# Designing a minibinder against a universal stress protein

Our target is a universal stress protein.

Target sequence: MPTEHRRILVAIDGSHASDRALDEAIGLARLSHAELHIIHVLDDLSISMAFNPYAGYYTGELISQLRQDGAQLLARAAARASAAGAVVQTALYDDLGLPVRERILEIARSWPADLIVMGTHGRRGVDRALLGSCAEGVVRAASVPVLLVRAA

Starting binder sequence: MTPEERPIEIAKWAFDLLLKRAREEGLPDLVILPFEPDPEDRSVWFHVRNPDGSREVYLVVPR

Predicted complex (target, then binder):
């Protein structure tokens, strides 16, 4: 048994950048035999739009669809990781108690993670900054190294 | 091991793996350049890419 047990946390949201981040995390986990924890945190803006008061009933169905989409995203990610030979687990986070960046940081502390892997931008990556606001928040507050992956 | 030493140890581990992975994939040599995007930020940033841009990552190491 190796004397060191490494833990890699990767956050994905279905964007091209997060898909590239997943590939990098899988590669690192495979080569190092690290545990890989793949997470998806539902975007609180999408959930806020789901509580539109004029669309109350449809809002509930939208939340259920977002959860199902997230579960499918994680299932495909887990299949990719397992096919590559990584030891993997996944989790979906669908409560809005914390911003996405804070949920990532909380999981990194509590699991704990040795390394956080994420894309430079998420699904709303239309800004011209080097990093999206989630990635910027994570790197400012993380106590472990963060590997940021660009879409190309 | 001290809390300050752990991030450095992890960074060295991650660099070694990034290089191993590039070698396995037959990618061109990685270019590794340190930089500081914000003078108030105490973390150390490393820009890691290959020349054709097919791989581009940043490793951010907290101090």

Nothing here is measured in a lab: every structure, and every verdict on binding, is a computed prediction.

## Design 1

We begin with two mutations in the binder's helix, p.Glu9Met and p.Arg21Tyr. Glu9 forms a salt bridge with target Arg6. Arg21 forms one with target Glu24, hydrogen-bonds to the backbone of Asp23 and lies against Gly27 and Leu31.

Together, they make predicted binding weaker. Met9 finds no lasting partner, and Tyr21 keeps only target Gly27 and Leu31. The lost charge pairs are a likely cause, though we cannot divide the blame.

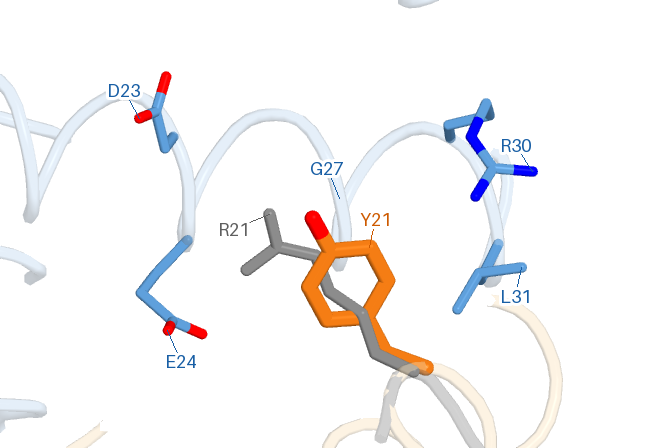
The p.Arg21Tyr mutation near target Asp23, Glu24, Gly27 and Leu31, with the old side chain gray, the new one orange and target residues blue. Each close-up shows one of several predicted models, with close polar atoms joined by dashes; the text follows the consensus of the predictions, so the two can differ.

## Design 2

Next is p.Glu56Arg, in the binder's third strand. Glu56 meets target Arg150 through both a backbone hydrogen bond and a salt bridge.

If we introduce this mutation, what we expect to see is looser binding. The backbone bond survives, but two positive side chains now sit together, probably turning attraction into repulsion.

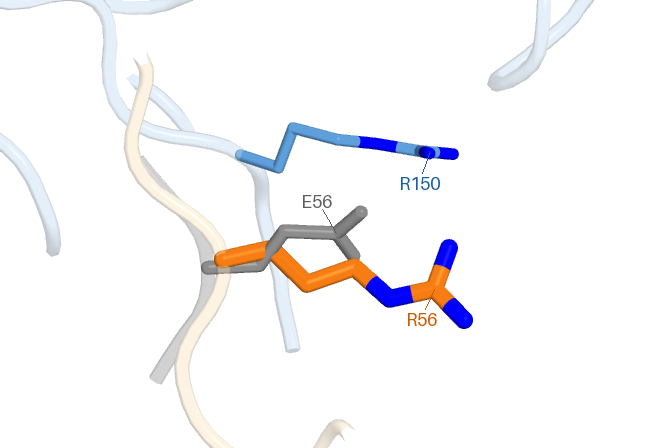
The p.Glu56Arg mutation beside target Arg150.

## Design 3

Now we combine p.Pro7Phe with p.Glu9Met. In the binder's helix, Pro7 rests on target Pro145, while Glu9 pairs with target Arg6.

What this pair does, basically, is reduce predicted binding sharply. Phe7 only grazes target Ser143, Met9 cannot form the salt bridge, and binder Trp13 loses target Ala34. The helix may be sitting less snugly.

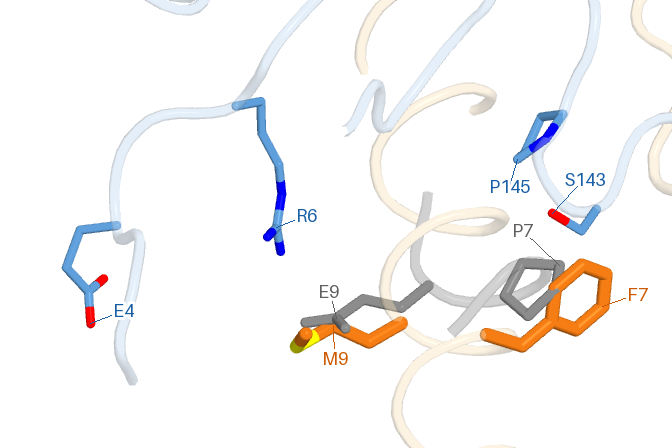
The p.Pro7Phe and p.Glu9Met mutations with target Glu4, Arg6, Ser143 and Pro145.

## Design 4

Here we have p.Pro7Ser and p.Arg21Tyr, replacing the binder's contact with target Pro145 and the arginine that reaches target Asp23 and Glu24.

The combination makes modelled binding weaker. Ser7 hardly reaches Pro145. Tyr21 lies along target Glu24, Gly27 and Leu31, but without the salt bridge or hydrogen bond. Either change could be responsible.

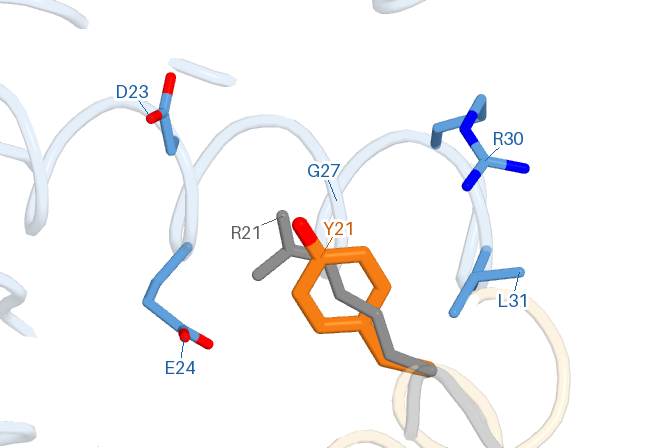
The p.Arg21Tyr mutation with target Asp23, Glu24, Gly27 and Leu31.

## Design 5

Take p.Glu24Trp. The binder's own Glu24, on its helix, forms a salt bridge with target Arg30.

With tryptophan there, what we see in the prediction is looser binding. The ring settles against target Leu31, but that nonpolar contact apparently does not pay for the lost charge pair.

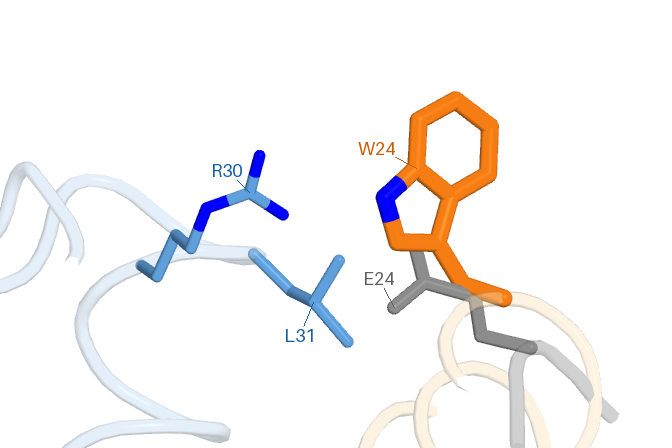
The p.Glu24Trp mutation near target Arg30 and Leu31.

## Design 6

This design carries p.Leu18Pro and p.Arg55Met. Leu18, in the binder's helix, touches target Leu28 and Leu147. Arg55, in its third strand, bridges to target Glu24.

What these mutations do is cut predicted binding drastically. Pro18 makes only glancing contacts, Met55 moves to target Val149, and contacts shift along the helix. Proline lacks the backbone hydrogen a helix needs, so distortion is plausible, but the missing salt bridge may contribute too.

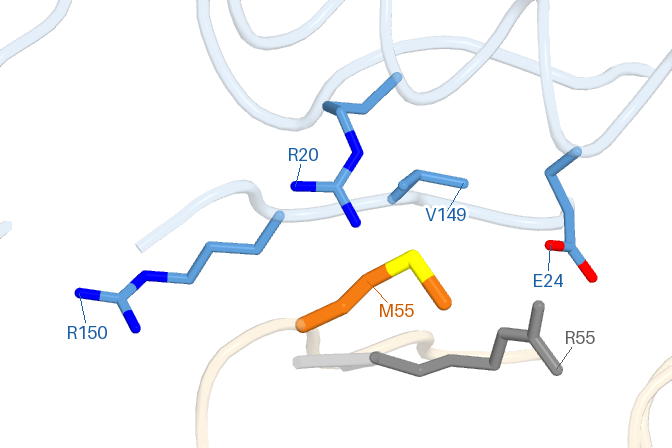
The p.Arg55Met mutation among target Arg20, Glu24, Val149 and Arg150.

## Design 7

Consider p.Ser54Thr with p.Tyr58Asn. Ser54, in a binder loop, hydrogen-bonds through its backbone to target Arg20. Tyr58, in the third strand, touches target Leu130, Leu148 and Arg150, and pairs its backbone with Leu148.

These mutations make predicted binding essentially no different. Thr54 loses its bond, Asn58 keeps only the backbone pairing, and binder Glu56 loses its backbone bond to target Arg150. The contacts do not explain such tolerance, but the ring at 58 looks dispensable.

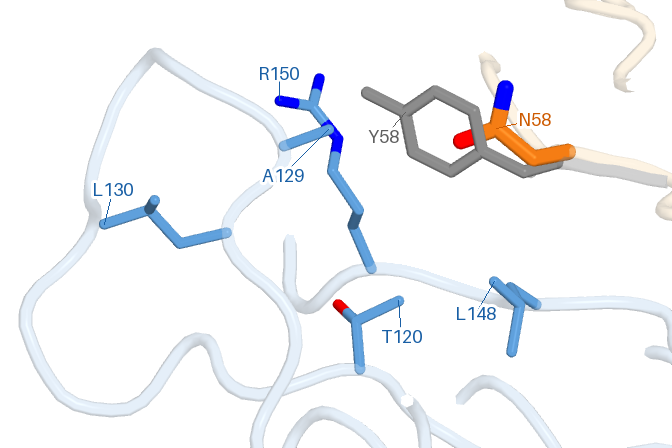
The p.Tyr58Asn mutation near target Thr120, Leu130, Leu148 and Arg150.

## Design 8

Next come p.Glu24Val and p.Arg55Ile. Binder Glu24 pairs with target Arg30, and binder Arg55 with target Glu24.

If we introduce both, we expect looser binding. Val24 has no stable contact, and Ile55 just brushes target Arg20, Val149 and Arg150. These nonpolar side chains seem poorly matched to charged partners, though their effects are not separated here.

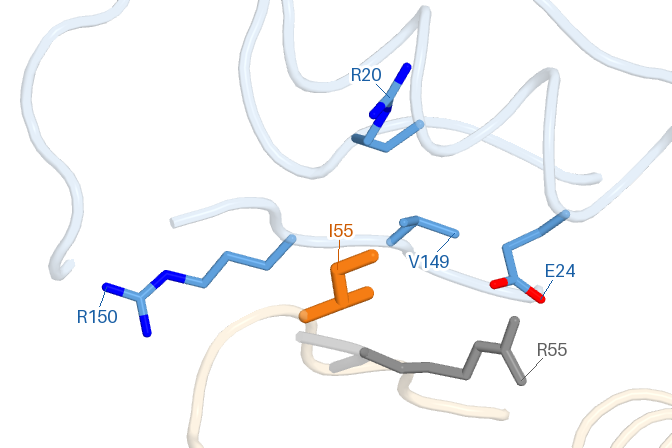
The p.Arg55Ile mutation with target Arg20, Glu24, Val149 and Arg150.

## Design 9

Now for p.Trp13His. From the binder's helix, Trp13 nestles among target Arg6, Ile8, Ser32, Ala34 and Leu115.

What histidine does, basically, is reduce computed binding by a wide margin. Only the contact with target Arg6 remains. The smaller, more polar ring presumably cannot fill this largely nonpolar pocket.

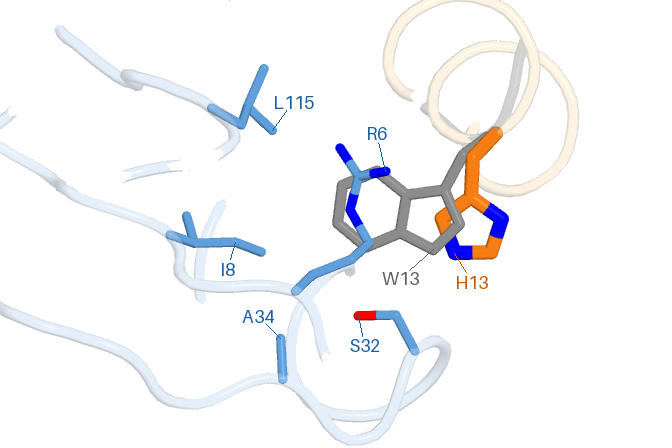
The p.Trp13His mutation amid target Arg6, Ile8, Ser32, Ala34 and Leu115.

## Design 10

We return to p.Pro7Phe, now on its own, replacing the proline that rests on target Pro145.

This mutation makes predicted binding much weaker. Phe7 leans on target Ser143 instead, while binder Ile10 loses target Arg6 and binder Trp13 loses target Ala34. The bulky ring probably nudges the helix out of place, and it could account for the drop in design 3 without help from Met9.

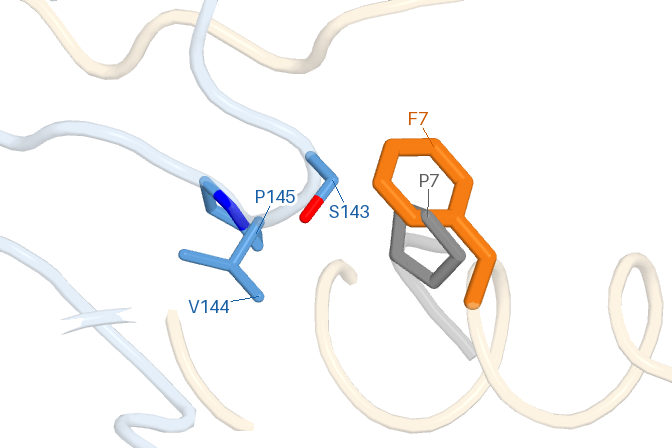
The p.Pro7Phe mutation beside target Ser143, Val144 and Pro145.

## Design 11

Our next mutation is p.Lys20Met, at a position in the binder's helix that only skims target Leu31.

If we introduce it, what the model shows is steady binding. Met20 makes fuller contact with Leu31, but extra nonpolar contact here seems to count for little. We keep the parent sequence, which is still the starting one.

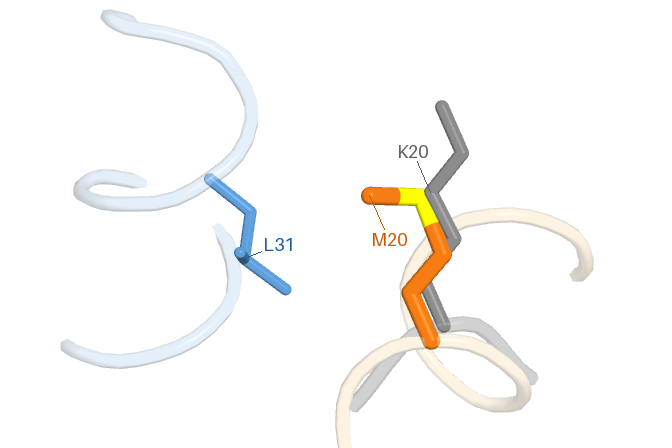
The p.Lys20Met mutation next to target Leu31.

## Design 12

With p.Pro7Asn, we again replace the binder's proline next to target Pro145.

What asparagine does is boost predicted binding. Asn7 keeps the contact with Pro145 and adds a hydrogen bond to the backbone of target Ser143. Its amide seems to have a reach that serine lacks, without the bulk of phenylalanine. This becomes the parent sequence.

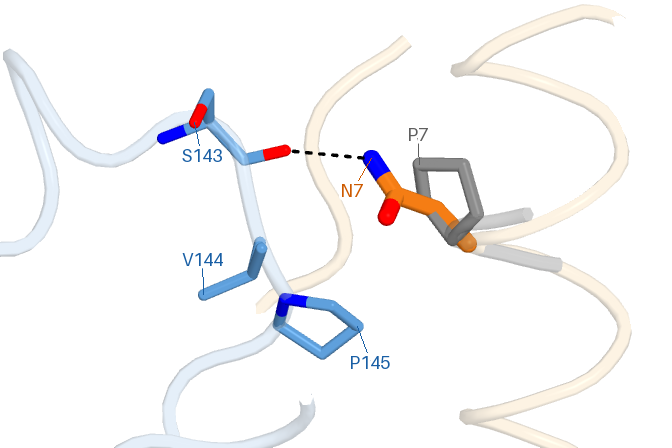
The p.Pro7Asn mutation with target Ser143, Val144 and Pro145.

## Design 13

On that parent sequence we try p.Trp13Val and p.Trp45Phe. Trp13 fills the pocket by target Ile8 and Leu115. Trp45, in the binder's second strand, covers target Leu131, Val139 and Leu148.

The pair makes modelled binding far weaker. Val13 scarcely reaches target Arg6, Phe45 has no consistent contact, and binder Glu9 loses its salt bridge. Both replacements are nonpolar, so size is the likely problem. Design 9 implicates position 13, but the share of position 45 is unknown.

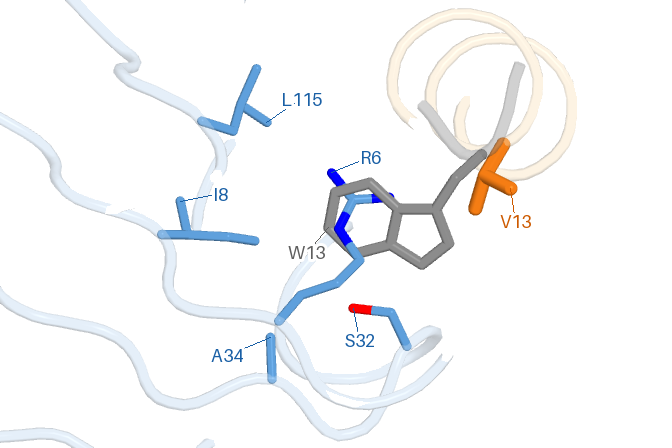
The p.Trp13Val mutation amid target Arg6, Ile8, Ser32, Ala34 and Leu115.

## Design 14

The mutation p.Tyr58Phe removes a hydroxyl from the binder's ring that now touches target Leu130 and Leu148.

If we make this change, we expect steady binding. Phe58 touches target Thr120 and Leu148 and keeps the backbone bond to Leu148. The hydroxyl appears unimportant, and the parent sequence stays.

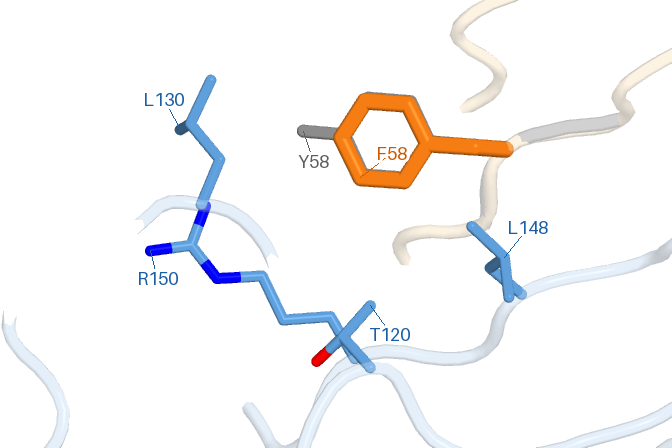
The p.Tyr58Phe mutation with target Thr120, Leu130, Leu148 and Arg150.

## Design 15

Back in the binder's helix, p.Leu18Ala shortens a side chain that sits against target Leu28.

What this does, basically, is reduce predicted binding. Ala18 is almost out of reach of Leu28, and binder Trp13 loses target Leu115. Alanine suits a helix well, so the likely cost is lost nonpolar bulk.

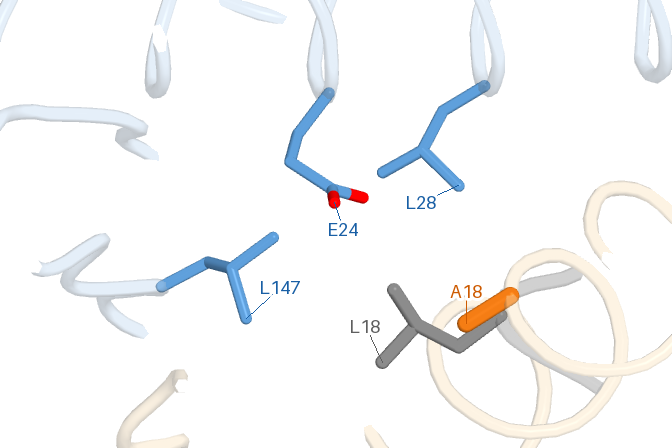
The p.Leu18Ala mutation near target Glu24, Leu28 and Leu147.

## Design 16

We move to p.Leu59Ser, in the binder's third strand, where Leu59 lies against target Leu147.

Serine makes computed binding much weaker. It only brushes target Val146 and Leu147. Binder Trp13 also loses target Leu115, and binder Trp45 loses target Leu131 and Val139. This suggests that Leu59 helps seat both the helix and the sheet.

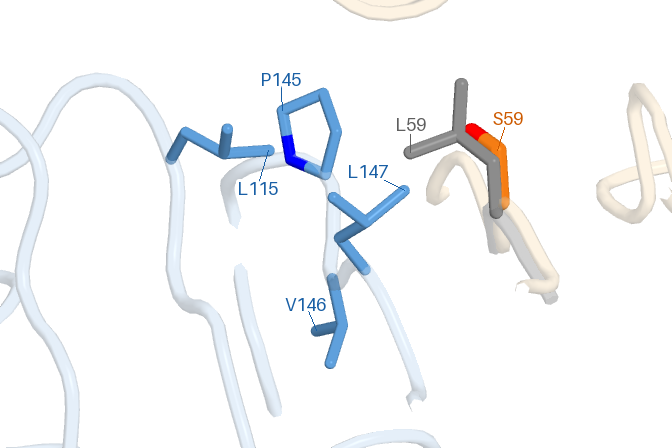
The p.Leu59Ser mutation with target Leu115, Pro145, Val146 and Leu147.

## Design 17

Here p.Leu19Ile joins p.Tyr58Phe. Leu19, in the binder's helix, has no regular contact with the target, while Tyr58 touches target Leu130 and Leu148.

If we introduce them, what we see is steady predicted binding. Ile19 stays clear of the target, and Phe58 keeps the tyrosine's contacts, as suits two conservative swaps. Neither is carried forward.

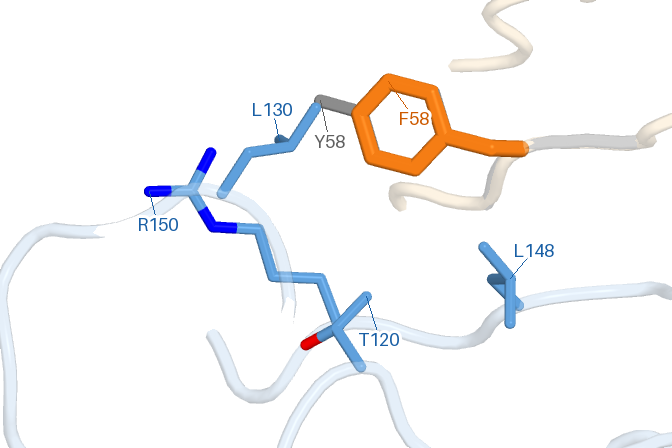
The p.Tyr58Phe mutation near target Thr120, Leu130, Leu148 and Arg150.

## Design 18

Now take p.Glu24Tyr and p.Glu56Phe. These binder glutamates form salt bridges with target Arg30 and Arg150, respectively.

What the two rings do is reduce expected binding. Tyr24 only grazes Arg30, while Phe56 keeps its contact and backbone bond with Arg150. Both salt bridges are gone, and as in designs 2 and 5, these arginines appear to prefer acidic partners.

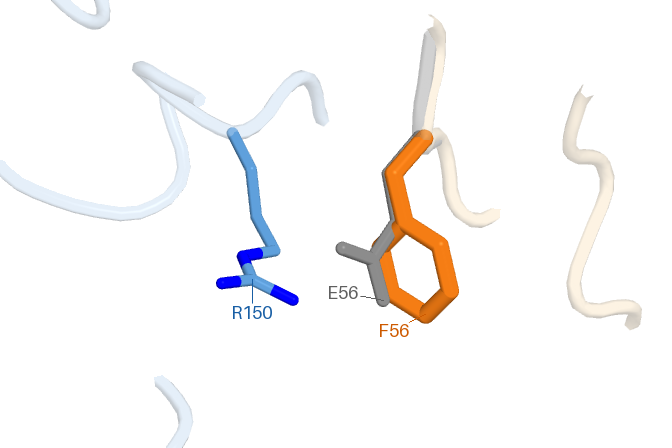
The p.Glu56Phe mutation beside target Arg150.

## Design 19

This design pairs p.Ser43Asn with p.Tyr58Phe. Ser43, in a binder loop, just skirts target Val139, and Tyr58 touches target Leu130 and Leu148.

These mutations make predicted binding stronger. Asn43 hydrogen-bonds to the backbone of Val139, while Phe58 keeps Leu130 and the backbone bond to Leu148. Since p.Tyr58Phe alone changes little, Asn43 is the likely source of the gain, though it is never tried alone. Both are carried forward.

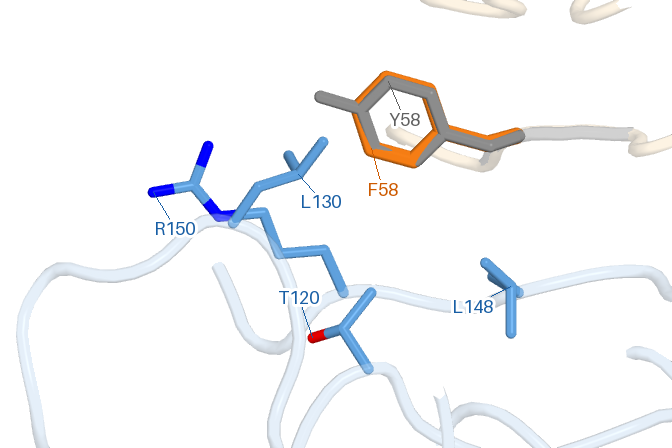
The p.Tyr58Phe mutation among target Thr120, Leu130, Leu148 and Arg150.

## What this target wants

The best design overall is design 19, carrying p.Pro7Asn, p.Ser43Asn and p.Tyr58Phe. It is predicted to bind far better than the start, with a confidently modelled interface.

Final binder sequence: MTPEERNIEIAKWAFDLLLKRAREEGLPDLVILPFEPDPEDRNVWFHVRNPDGSREVFLVVPR

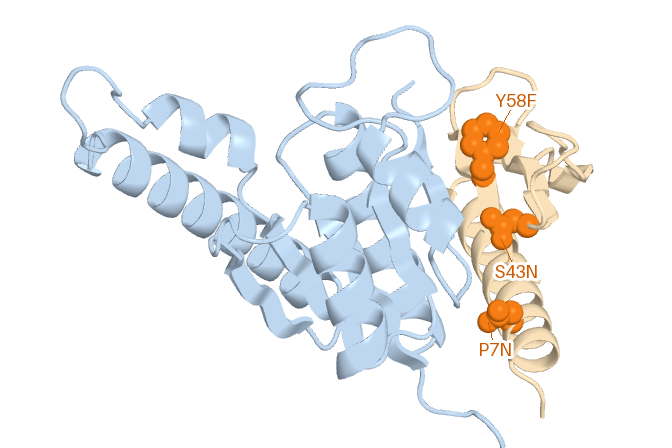
The final complex, with the target pale blue, the binder pale orange and side chains that differ from the start as orange spheres.

The predictions favor a well-filled nonpolar center. On the binder, that means tryptophan at 13 for the pocket by target Ile8 and Leu115, leucine at 18 against target Leu28, and leucine at 59 against target Leu147. Binder Trp45 also seems worth keeping, with less direct evidence. Alongside, the backbone of binder residues 56, 58 and 60 pairs with target Arg150, Leu148 and Val146.

Around that center, they favor complementary charges: binder Glu24 for target Arg30, binder Glu56 for target Arg150, and probably binder Arg21 and Arg55 for target Glu24. They also favor asparagine at binder position 7, and probably 43, bonding to the backbone of target Ser143 and Val139. Binder positions 19, 20, 54 and 58 tolerate the changes tried.

What they advise against is shrinking the nonpolar anchors, putting a bulky ring at 7 or, probably, a proline in mid-helix, facing target Arg150 with a positive charge, and trading salt bridges for nonpolar contact.